The surface covered by this antibody Fv was a charged stretch at the target's N terminus, running from a loop into a helix, with hydrophobic strand residues alongside. The target was a polymerase beta nucleotidyltransferase domain-containing protein from Thermodesulforhabdus norvegica.

Target sequence: MDKERGLQAAIDILKERGAKRIVLFGSTAKGTHGRHSDIDLACEGIPPAQFFKVLGELLFTTGESIDLVDMREVKGTLRRRIEREGVLLYETK

Starting design: VH: EVQLQQSGGELAKPGASVKMSCKSSGYDLAGHFIHWAKQAAGAGLEWIGYIHLGLGIDAYNAAFKGKATLAADKSSSTAYMAAAALTSEDSAVYYCARLSLSDYSYWGQGTTLTVSS VL: DVLMTQAPLTLPVSLGDQASISCRSSQAFQNPGGIEYLEWYLQKPGQSPALLIYKVSNRASGVPDRFSGSGSGTDFTLKISRVEAEDLGVYYCFQSLYTPKTFGGGTKLEIK

Structure prediction before any mutation:
């Protein structure tokens, strides 16, 4: 499956499961693209009780190596990196 | 509003190279796949490839490897396609596009390349 | 490569007719979740392509309900219930699950 379709499927699942904001991060800051790329996503709006179920659904449905973080649980240096360097993929009004 | 504005038509001699541009507005280029497609006169559409600047990945149709090179520049919000060793077979309209957006697609207006024989 | 074969290549109609365009793929292209990334595009004379249908049967934003898509597996259909003059042009099916992404050869919808 093409990587574009993997990322888009992940975004669609996150939206369906209540995500209000989805941000791509990590890849640009590390300069490690072009090999076995990880897709690093940060999101807001998914209920905490649902989070690992949603991550499992992403991994199964897309077949991609996706890291997902909840912005409510992110602190310190990682939070600042996401806020500074992240690329917005989706946000509700 | 999302827009893709392509560079003007090109006239080239066989053996030359060309670089055409696709300027994005209304969105962050780094967060999206930019596709390129070729449409020769009297022919259908042929997918060339895509680039995603933020993920640092690209993909090419094998038929265009060695012919086309895709690049992008965040500071100017512009994607590029270069084509080398031109022949008359490369004469076509070339489109850039944002595809795979579910209920939308966005296409540039096309750049016509004419390679004189 | 997934070969996309459209039929007919040219479809002459009278305004108000129903039109039906076939797209057949050389293999299925479902993701692990069962989603088929089959799209239909219309390219009107002198214009860039525009999305009509995504995921087999969903109309794109702003597309009239006289357009409908159907099918599964390797056989897909676009129907236009009442052809209007603004519907004339070339229709392409497109699969985007596998690289290279591939268009069908096109179907030109034209007035008899």

Every structure and binding outcome here came from computation, not experiment. Numbering runs sequentially along each chain. Binder residues are marked VH or VL, and unmarked residues belong to the target.

The first variant combined VH Tyr50Gly, VL Pro32Tyr and VL Ser96Thr. Originally, the tyrosine hydrogen-bonded to Asp2 and lay against Glu4, the proline touched Met1 and Thr61, and the serine hydrogen-bonded to Arg5. If tested, the variant was expected to fall far behind the starting design. No reliable binding arrangement emerged, and no single swap could be blamed.

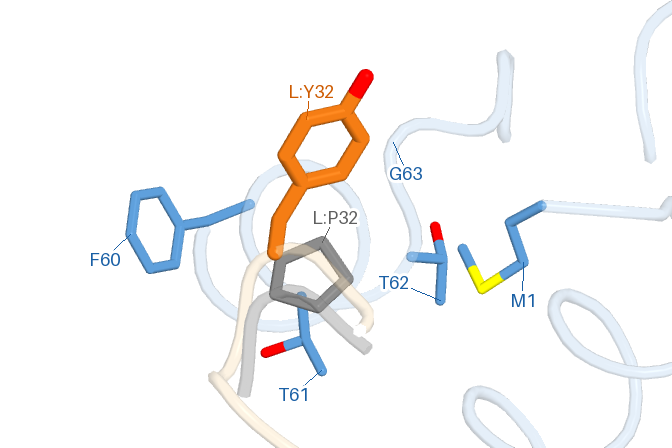
VL Pro32Tyr, with the old side chain gray, the new one orange, and target residues including Met1, Phe60 and Thr61 blue. Only one of the repeated predictions is pictured each time, with dashes for its possible hydrogen bonds; the description keeps to bonds found in a majority of the models.

Next came VH Tyr50Trp, VL Ser96Trp and VL Leu97Tyr. The first two replaced the same partners of Asp2, Glu4 and Arg5, while the leucine had touched Met1 and shared a backbone hydrogen bond with Asp2. As a result of these swaps, much predicted affinity was lost. The binder could not be placed with confidence, perhaps because three larger side chains crowded the site.

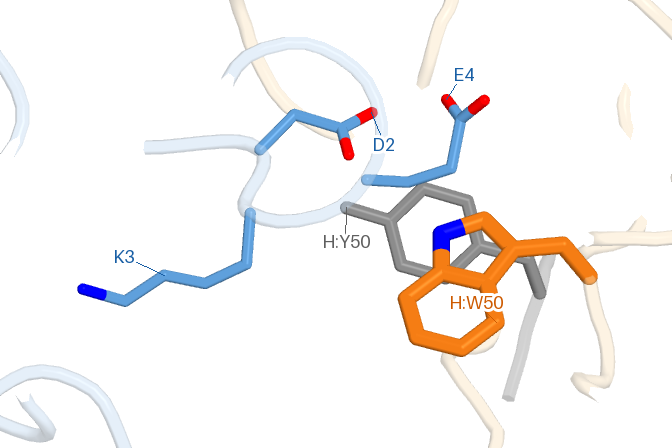
VH Tyr50Trp beside target Asp2, Lys3 and Glu4.

VL Asn31Asp changed a CDR-L1 residue that only grazed Met1 and Thr61. The prediction flagged it as probably tighter, and it became the running best. The aspartate settled against Met1, VH Ser100 moved its packing from Glu4 to Gln8, and VL Lys101 gained packing against Glu4. A negative charge may have suited the target's amino terminus, although no salt bridge appeared there.

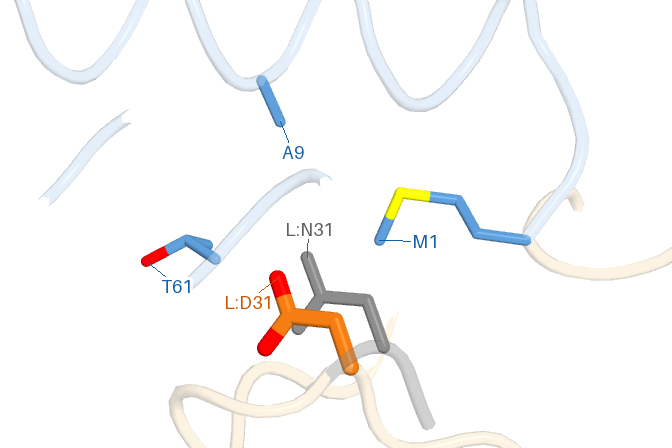
VL Asn31Asp with target Met1, Ala9 and Thr61.

VH Ser102Asp, in CDR-H3, replaced a hydroxyl that hydrogen-bonded to Asp12. Bearing this swap, the binder was predicted to bind less strongly. The new carboxylate sat close to that of Asp12, so repulsion had probably taken the place of a favorable bond.

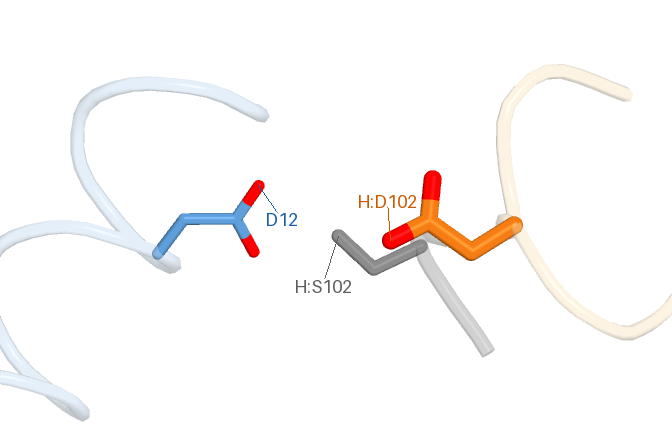
VH Ser102Asp and target Asp12.

In the same loop, VH Ser100Ala altered a serine that hydrogen-bonded to Glu4 and Arg5 and touched Gln8. As modeled, the swap appeared to impair binding. Alanine only brushed Arg5, the binder shifted, and VH Ser102 lost its bond to Asp12. The missing hydroxyl had likely helped position the loop against the helix.

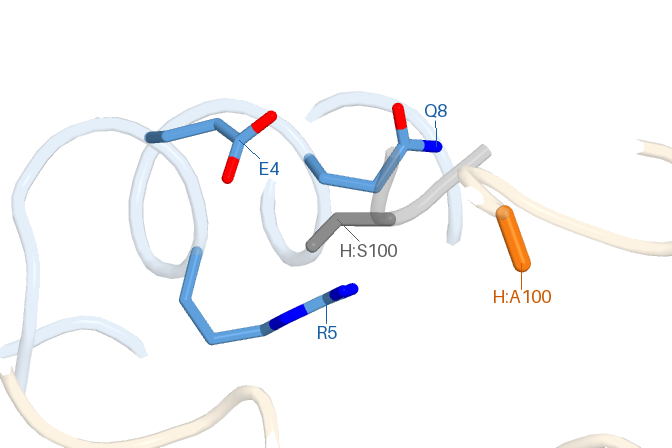
VH Ser100Ala near target Glu4, Arg5 and Gln8.

VL Ser96Pro replaced the CDR-L3 serine that hydrogen-bonded to Arg5. This variant showed reduced binding in the prediction. Proline made no lasting target contact, and VH His35, VH Tyr50 and VH Ser100 each lost an interaction with Glu4. Its rigid ring may have disturbed the polar network more than new packing on Arg5 and Gln8 elsewhere could repay.

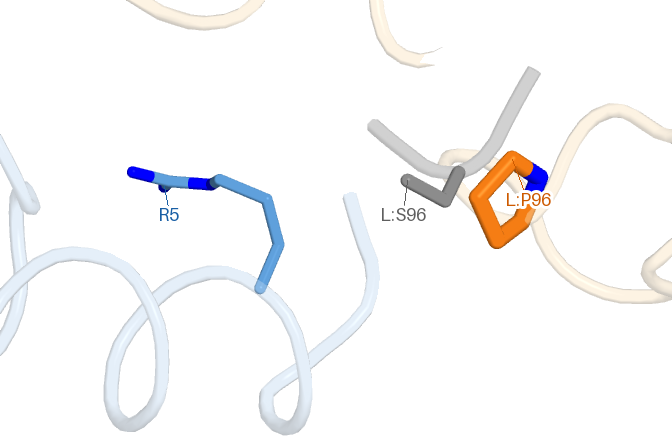
VL Ser96Pro and target Arg5.

VH Gly31Ala, VL Gly33Ala and VL Leu97Phe came together. The VH glycine had skimmed Val87 and Leu89, the VL glycine had skimmed Thr61, and the leucine had engaged Met1 and the Asp2 backbone. In a test, this variant would be expected to finish about level with the running best. Both alanines stayed peripheral and phenylalanine kept the leucine's contacts, which may explain the tie, though VH Asp28 left Val87. The variant was not kept.

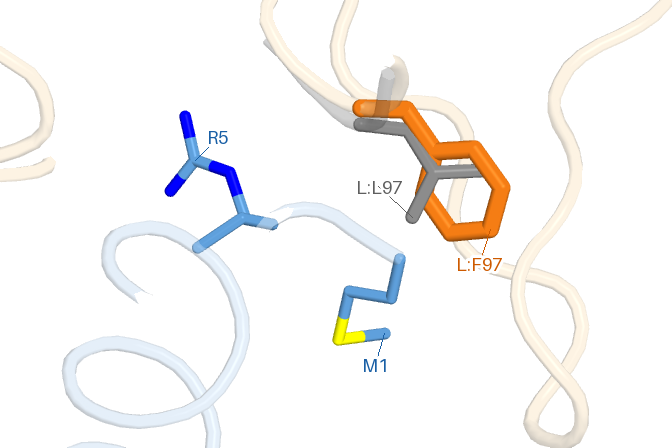
VL Leu97Phe with target Met1 and Arg5.

Another variant joined VH Tyr50Asn, VH Gly56Leu and VL Lys101Asn. The tyrosine had held Asp2 and Glu4, the lysine had formed salt bridges with both, and the glycine had no stable contact. With these swaps, computed affinity fell sharply. VH Asn50 scarcely reached the two acids, VL Asn101 offered only a hydrogen bond to Asp2, VH Leu56 grazed Ser27, and the binder shifted. Losing both the ring and the positive charge probably did the damage, but their shares could not be separated.

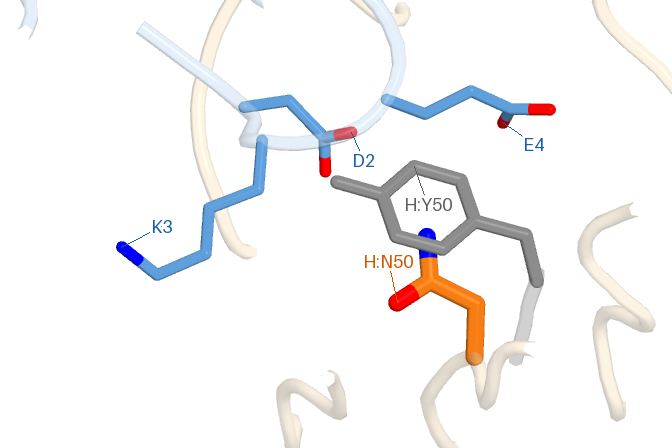
VH Tyr50Asn beside target Asp2, Lys3 and Glu4.

VH Leu29Ile, VH Ile57Val and VL Leu97Phe followed. The first position had no persistent target contact, the second rested on Lys3, and the third met Met1 and the Asp2 backbone. The trio was flagged as probably tighter in the prediction, and all three swaps entered the running best. The side chains kept the same partners, while the backbone bond to Asp2 disappeared. These contacts did not explain the gain, and no one swap could take the credit.

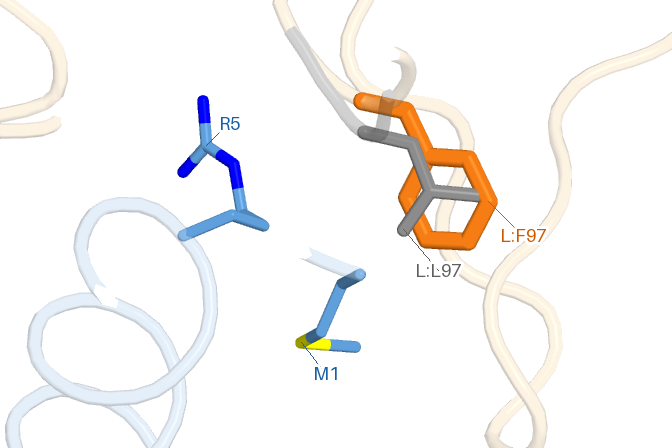
VL Leu97Phe near target Met1 and Arg5.

VH Ile34Thr changed a CDR-H1 residue with no consistent hold on the target. Carrying it, the binder was predicted to bind with about the same strength, and the running best stood. Threonine made no regular contact either, which probably explained the indifference.

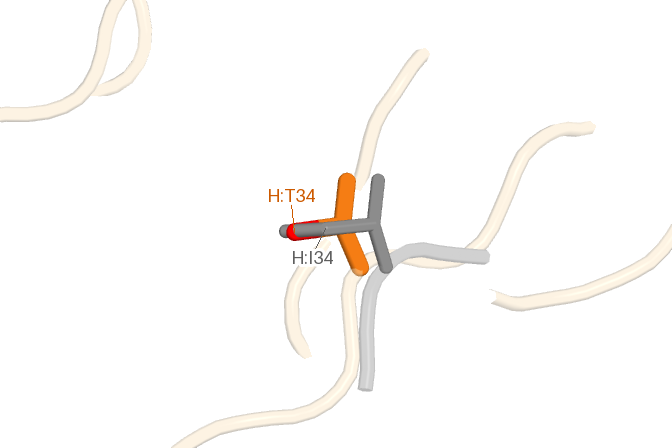
VH Ile34Thr, with no target residue close enough to be drawn.

Nearby, VH His32Phe replaced a histidine that lightly touched Leu88 and Leu89. In the model, this appeared to enhance binding, and it was carried forward. Phenylalanine packed against Leu89, and VH Leu55 gained contact with Ile39. A nonpolar ring likely suited this hydrophobic strand better than the polar imidazole had.

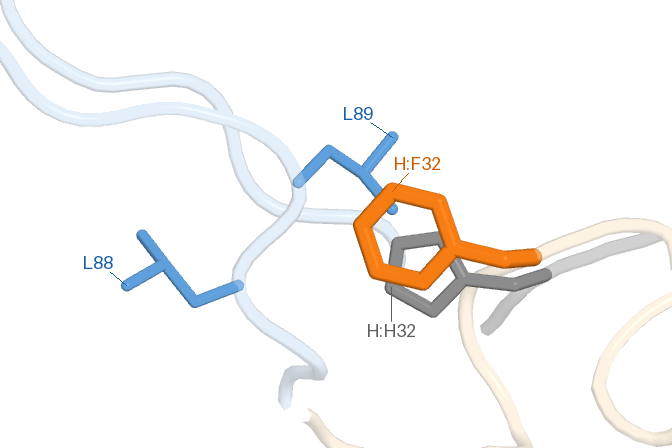
VH His32Phe with target Leu88 and Leu89.

VL Asp31His replaced the acquired aspartate that lay against Met1. The variant showed weaker predicted binding. Histidine leaned on Ala9 and Thr61 instead, and although VH Leu101 gained contacts with Leu7 and Gln8, VH Ser100 lost its bond to Arg5 and VH His35 its packing on Glu4. The larger ring may have traded central interactions for less useful ones.

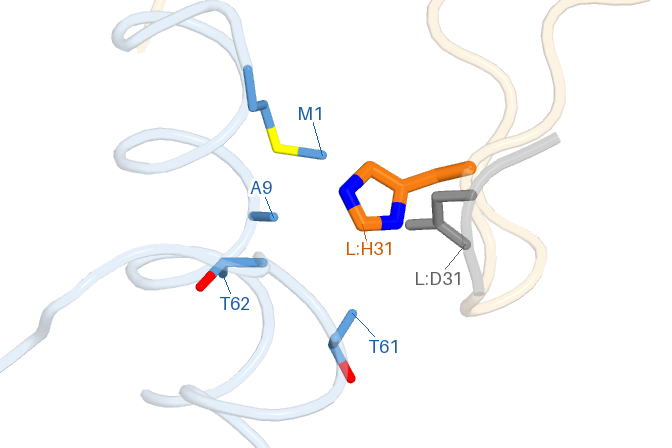
VL Asp31His among target Met1, Ala9, Thr61 and Thr62.

VH Tyr50Arg changed only the CDR-H2 tyrosine that bonded to Asp2 and packed against Asp2 and Glu4. If tested, it was expected to trail the running best by a wide margin. No dependable complex was obtained. Although arginine complemented the acids in charge, the site apparently needed the tyrosine's shape or hydroxyl, consistent with the earlier variants that removed it.

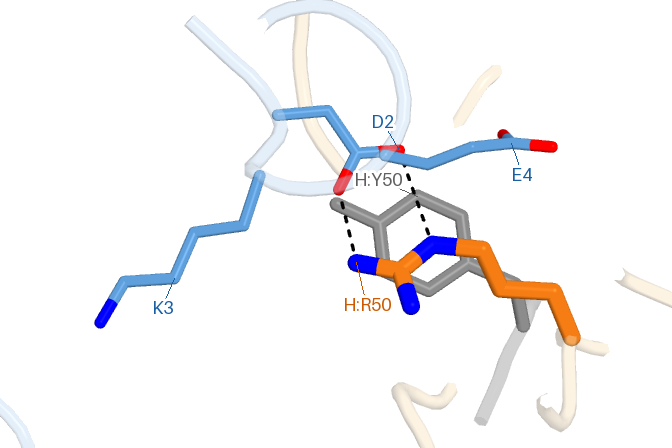
VH Tyr50Arg near target Asp2, Lys3 and Glu4.

VH Asp28Arg reversed the charge of a CDR-H1 residue resting on Val87. As a result, predicted affinity declined. Arginine still touched Val87, so the contacts offered no explanation, though longer-range electrostatics may have contributed.

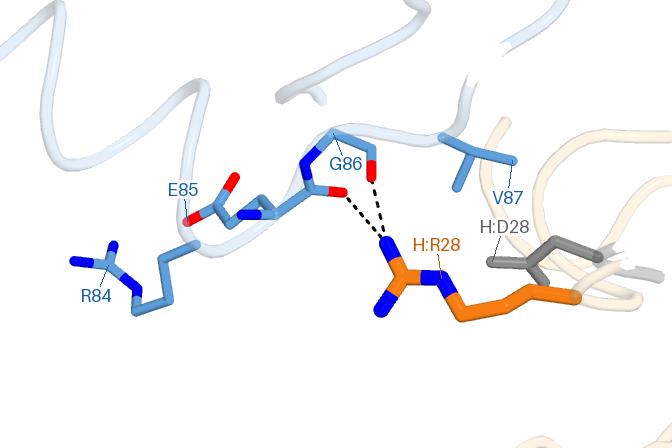
VH Asp28Arg with target Arg84, Glu85, Gly86 and Val87.

VH Leu55Ile moved the branch point of a CDR-H2 side chain nestled against Lys3, Leu24 and Ile39. With this swap, the binder was predicted to bind far less strongly. Isoleucine met Leu24 and Thr28, and the binder shifted, losing packing on Val87, Leu89 and Lys3 while regaining the backbone bond to Asp2. The two residues are similarly hydrophobic, so shape was the likely cause.

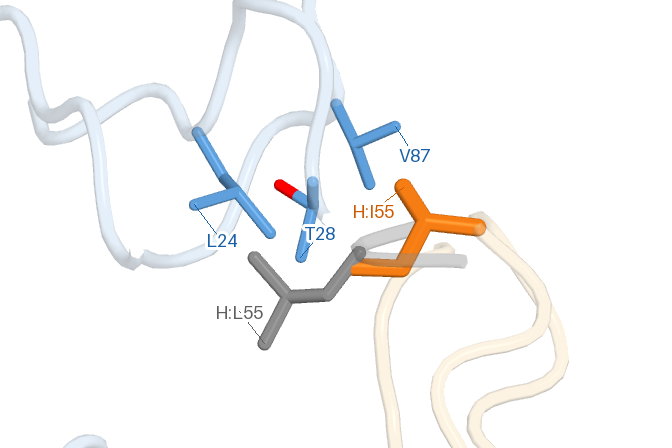
VH Leu55Ile with target Leu24, Thr28 and Val87, the old binder laid onto the new pose.

VL Ser96Asp put an acid in place of the serine bonded to Arg5. The variant showed essentially unchanged binding in the model and was not kept. Aspartate formed a salt bridge and a backbone hydrogen bond with Arg5, but it also sat near Glu4, and VH Ser100 lost its own bond to Arg5. The gains and penalties plausibly canceled.

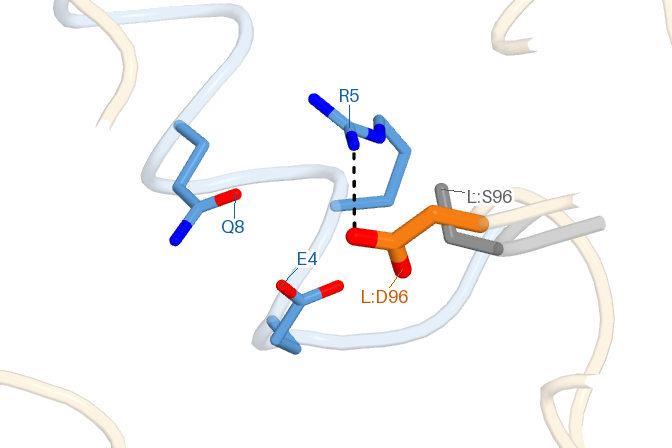
VL Ser96Asp beside target Glu4, Arg5 and Gln8.

VH Val57Trp, VL Pro32Tyr and VL Phe97Ile were made together. The valine had touched Lys3, the proline Phe60 and Thr61, and the phenylalanine Met1. When modeled, the combination appeared to impair binding. Tryptophan added Leu7 and Ile39, tyrosine lay along Thr61 to Gly63, and isoleucine added Arg5 and the Asp2 backbone. Elsewhere, however, packing on Val87 and Leu89 was lost, and VH Leu55 left Lys3. Those losses may have outweighed the gains, though no swap was isolated.

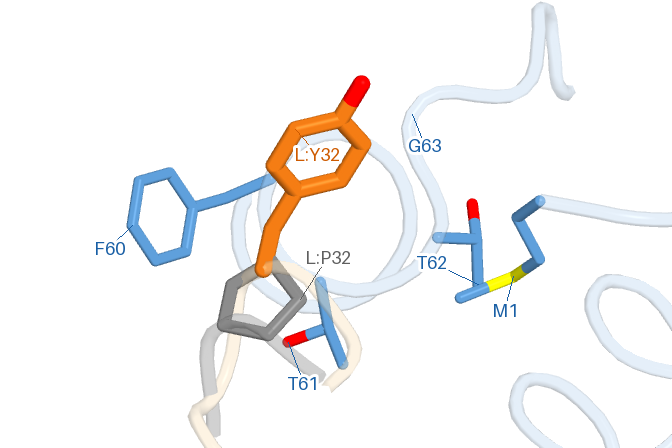
VL Pro32Tyr with target Met1 and Phe60 through Gly63.

The best design overall carried VH Leu29Ile, VH His32Phe, VH Ile57Val, VL Asn31Asp and VL Leu97Phe. It was predicted to bind far better than the starting design, with a confidently modeled interface.

Final design: VH: EVQLQQSGGELAKPGASVKMSCKSSGYDIAGFFIHWAKQAAGAGLEWIGYIHLGLGVDAYNAAFKGKATLAADKSSSTAYMAAAALTSEDSAVYYCARLSLSDYSYWGQGTTLTVSS VL: DVLMTQAPLTLPVSLGDQASISCRSSQAFQDPGGIEYLEWYLQKPGQSPALLIYKVSNRASGVPDRFSGSGSGTDFTLKISRVEAEDLGVYYCFQSFYTPKTFGGGTKLEIK

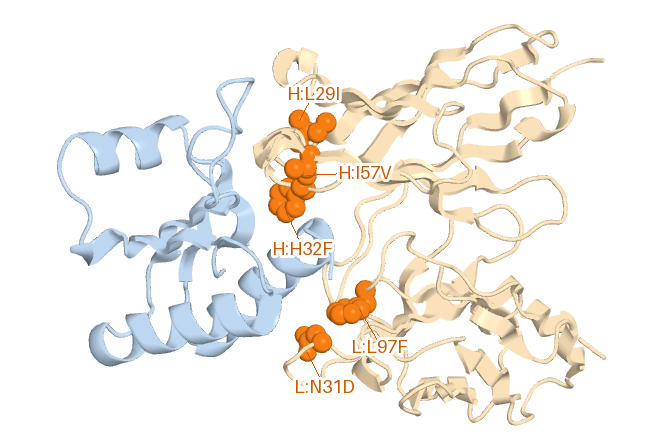
The whole final complex, with the target pale blue, the binder pale orange, and side chains that differ from the start as orange spheres.

The predictions favored a binder that preserved a polar network around Asp2, Glu4 and Arg5. VH Tyr50 and positively charged VL Lys101 held both acids, supported by hydrogen bonds from VH His35 and VL Thr99 and by the ring of VH Phe33. VH Ser100 bonded to Glu4 and Arg5, while VL Glu39, VL Tyr37 and VL Ser96 surrounded the arginine, with aspartate tolerated at VL 96. Further along the helix, Asp12 was suited by the hydroxyl of VH Ser102 and the positive charge of VL Lys55.

Around that network, the predictions favored closely fitted packing: phenylalanine at VH 32 against Leu89, and leucine at VH 55 against Leu24 and Ile39. VH Val57 on Lys3 and VL Phe97 on Met1 were favored only as part of a group. Aspartate was the best residue tried at both VL 31 and VH 28.

They argued against replacing VH Tyr50, removing the hydroxyl at VH 100, facing Asp12 with another acid, or placing proline at VL 96 or isoleucine at VH 55. On this surface, new contacts appeared to be worth little when they came at the expense of the existing fit.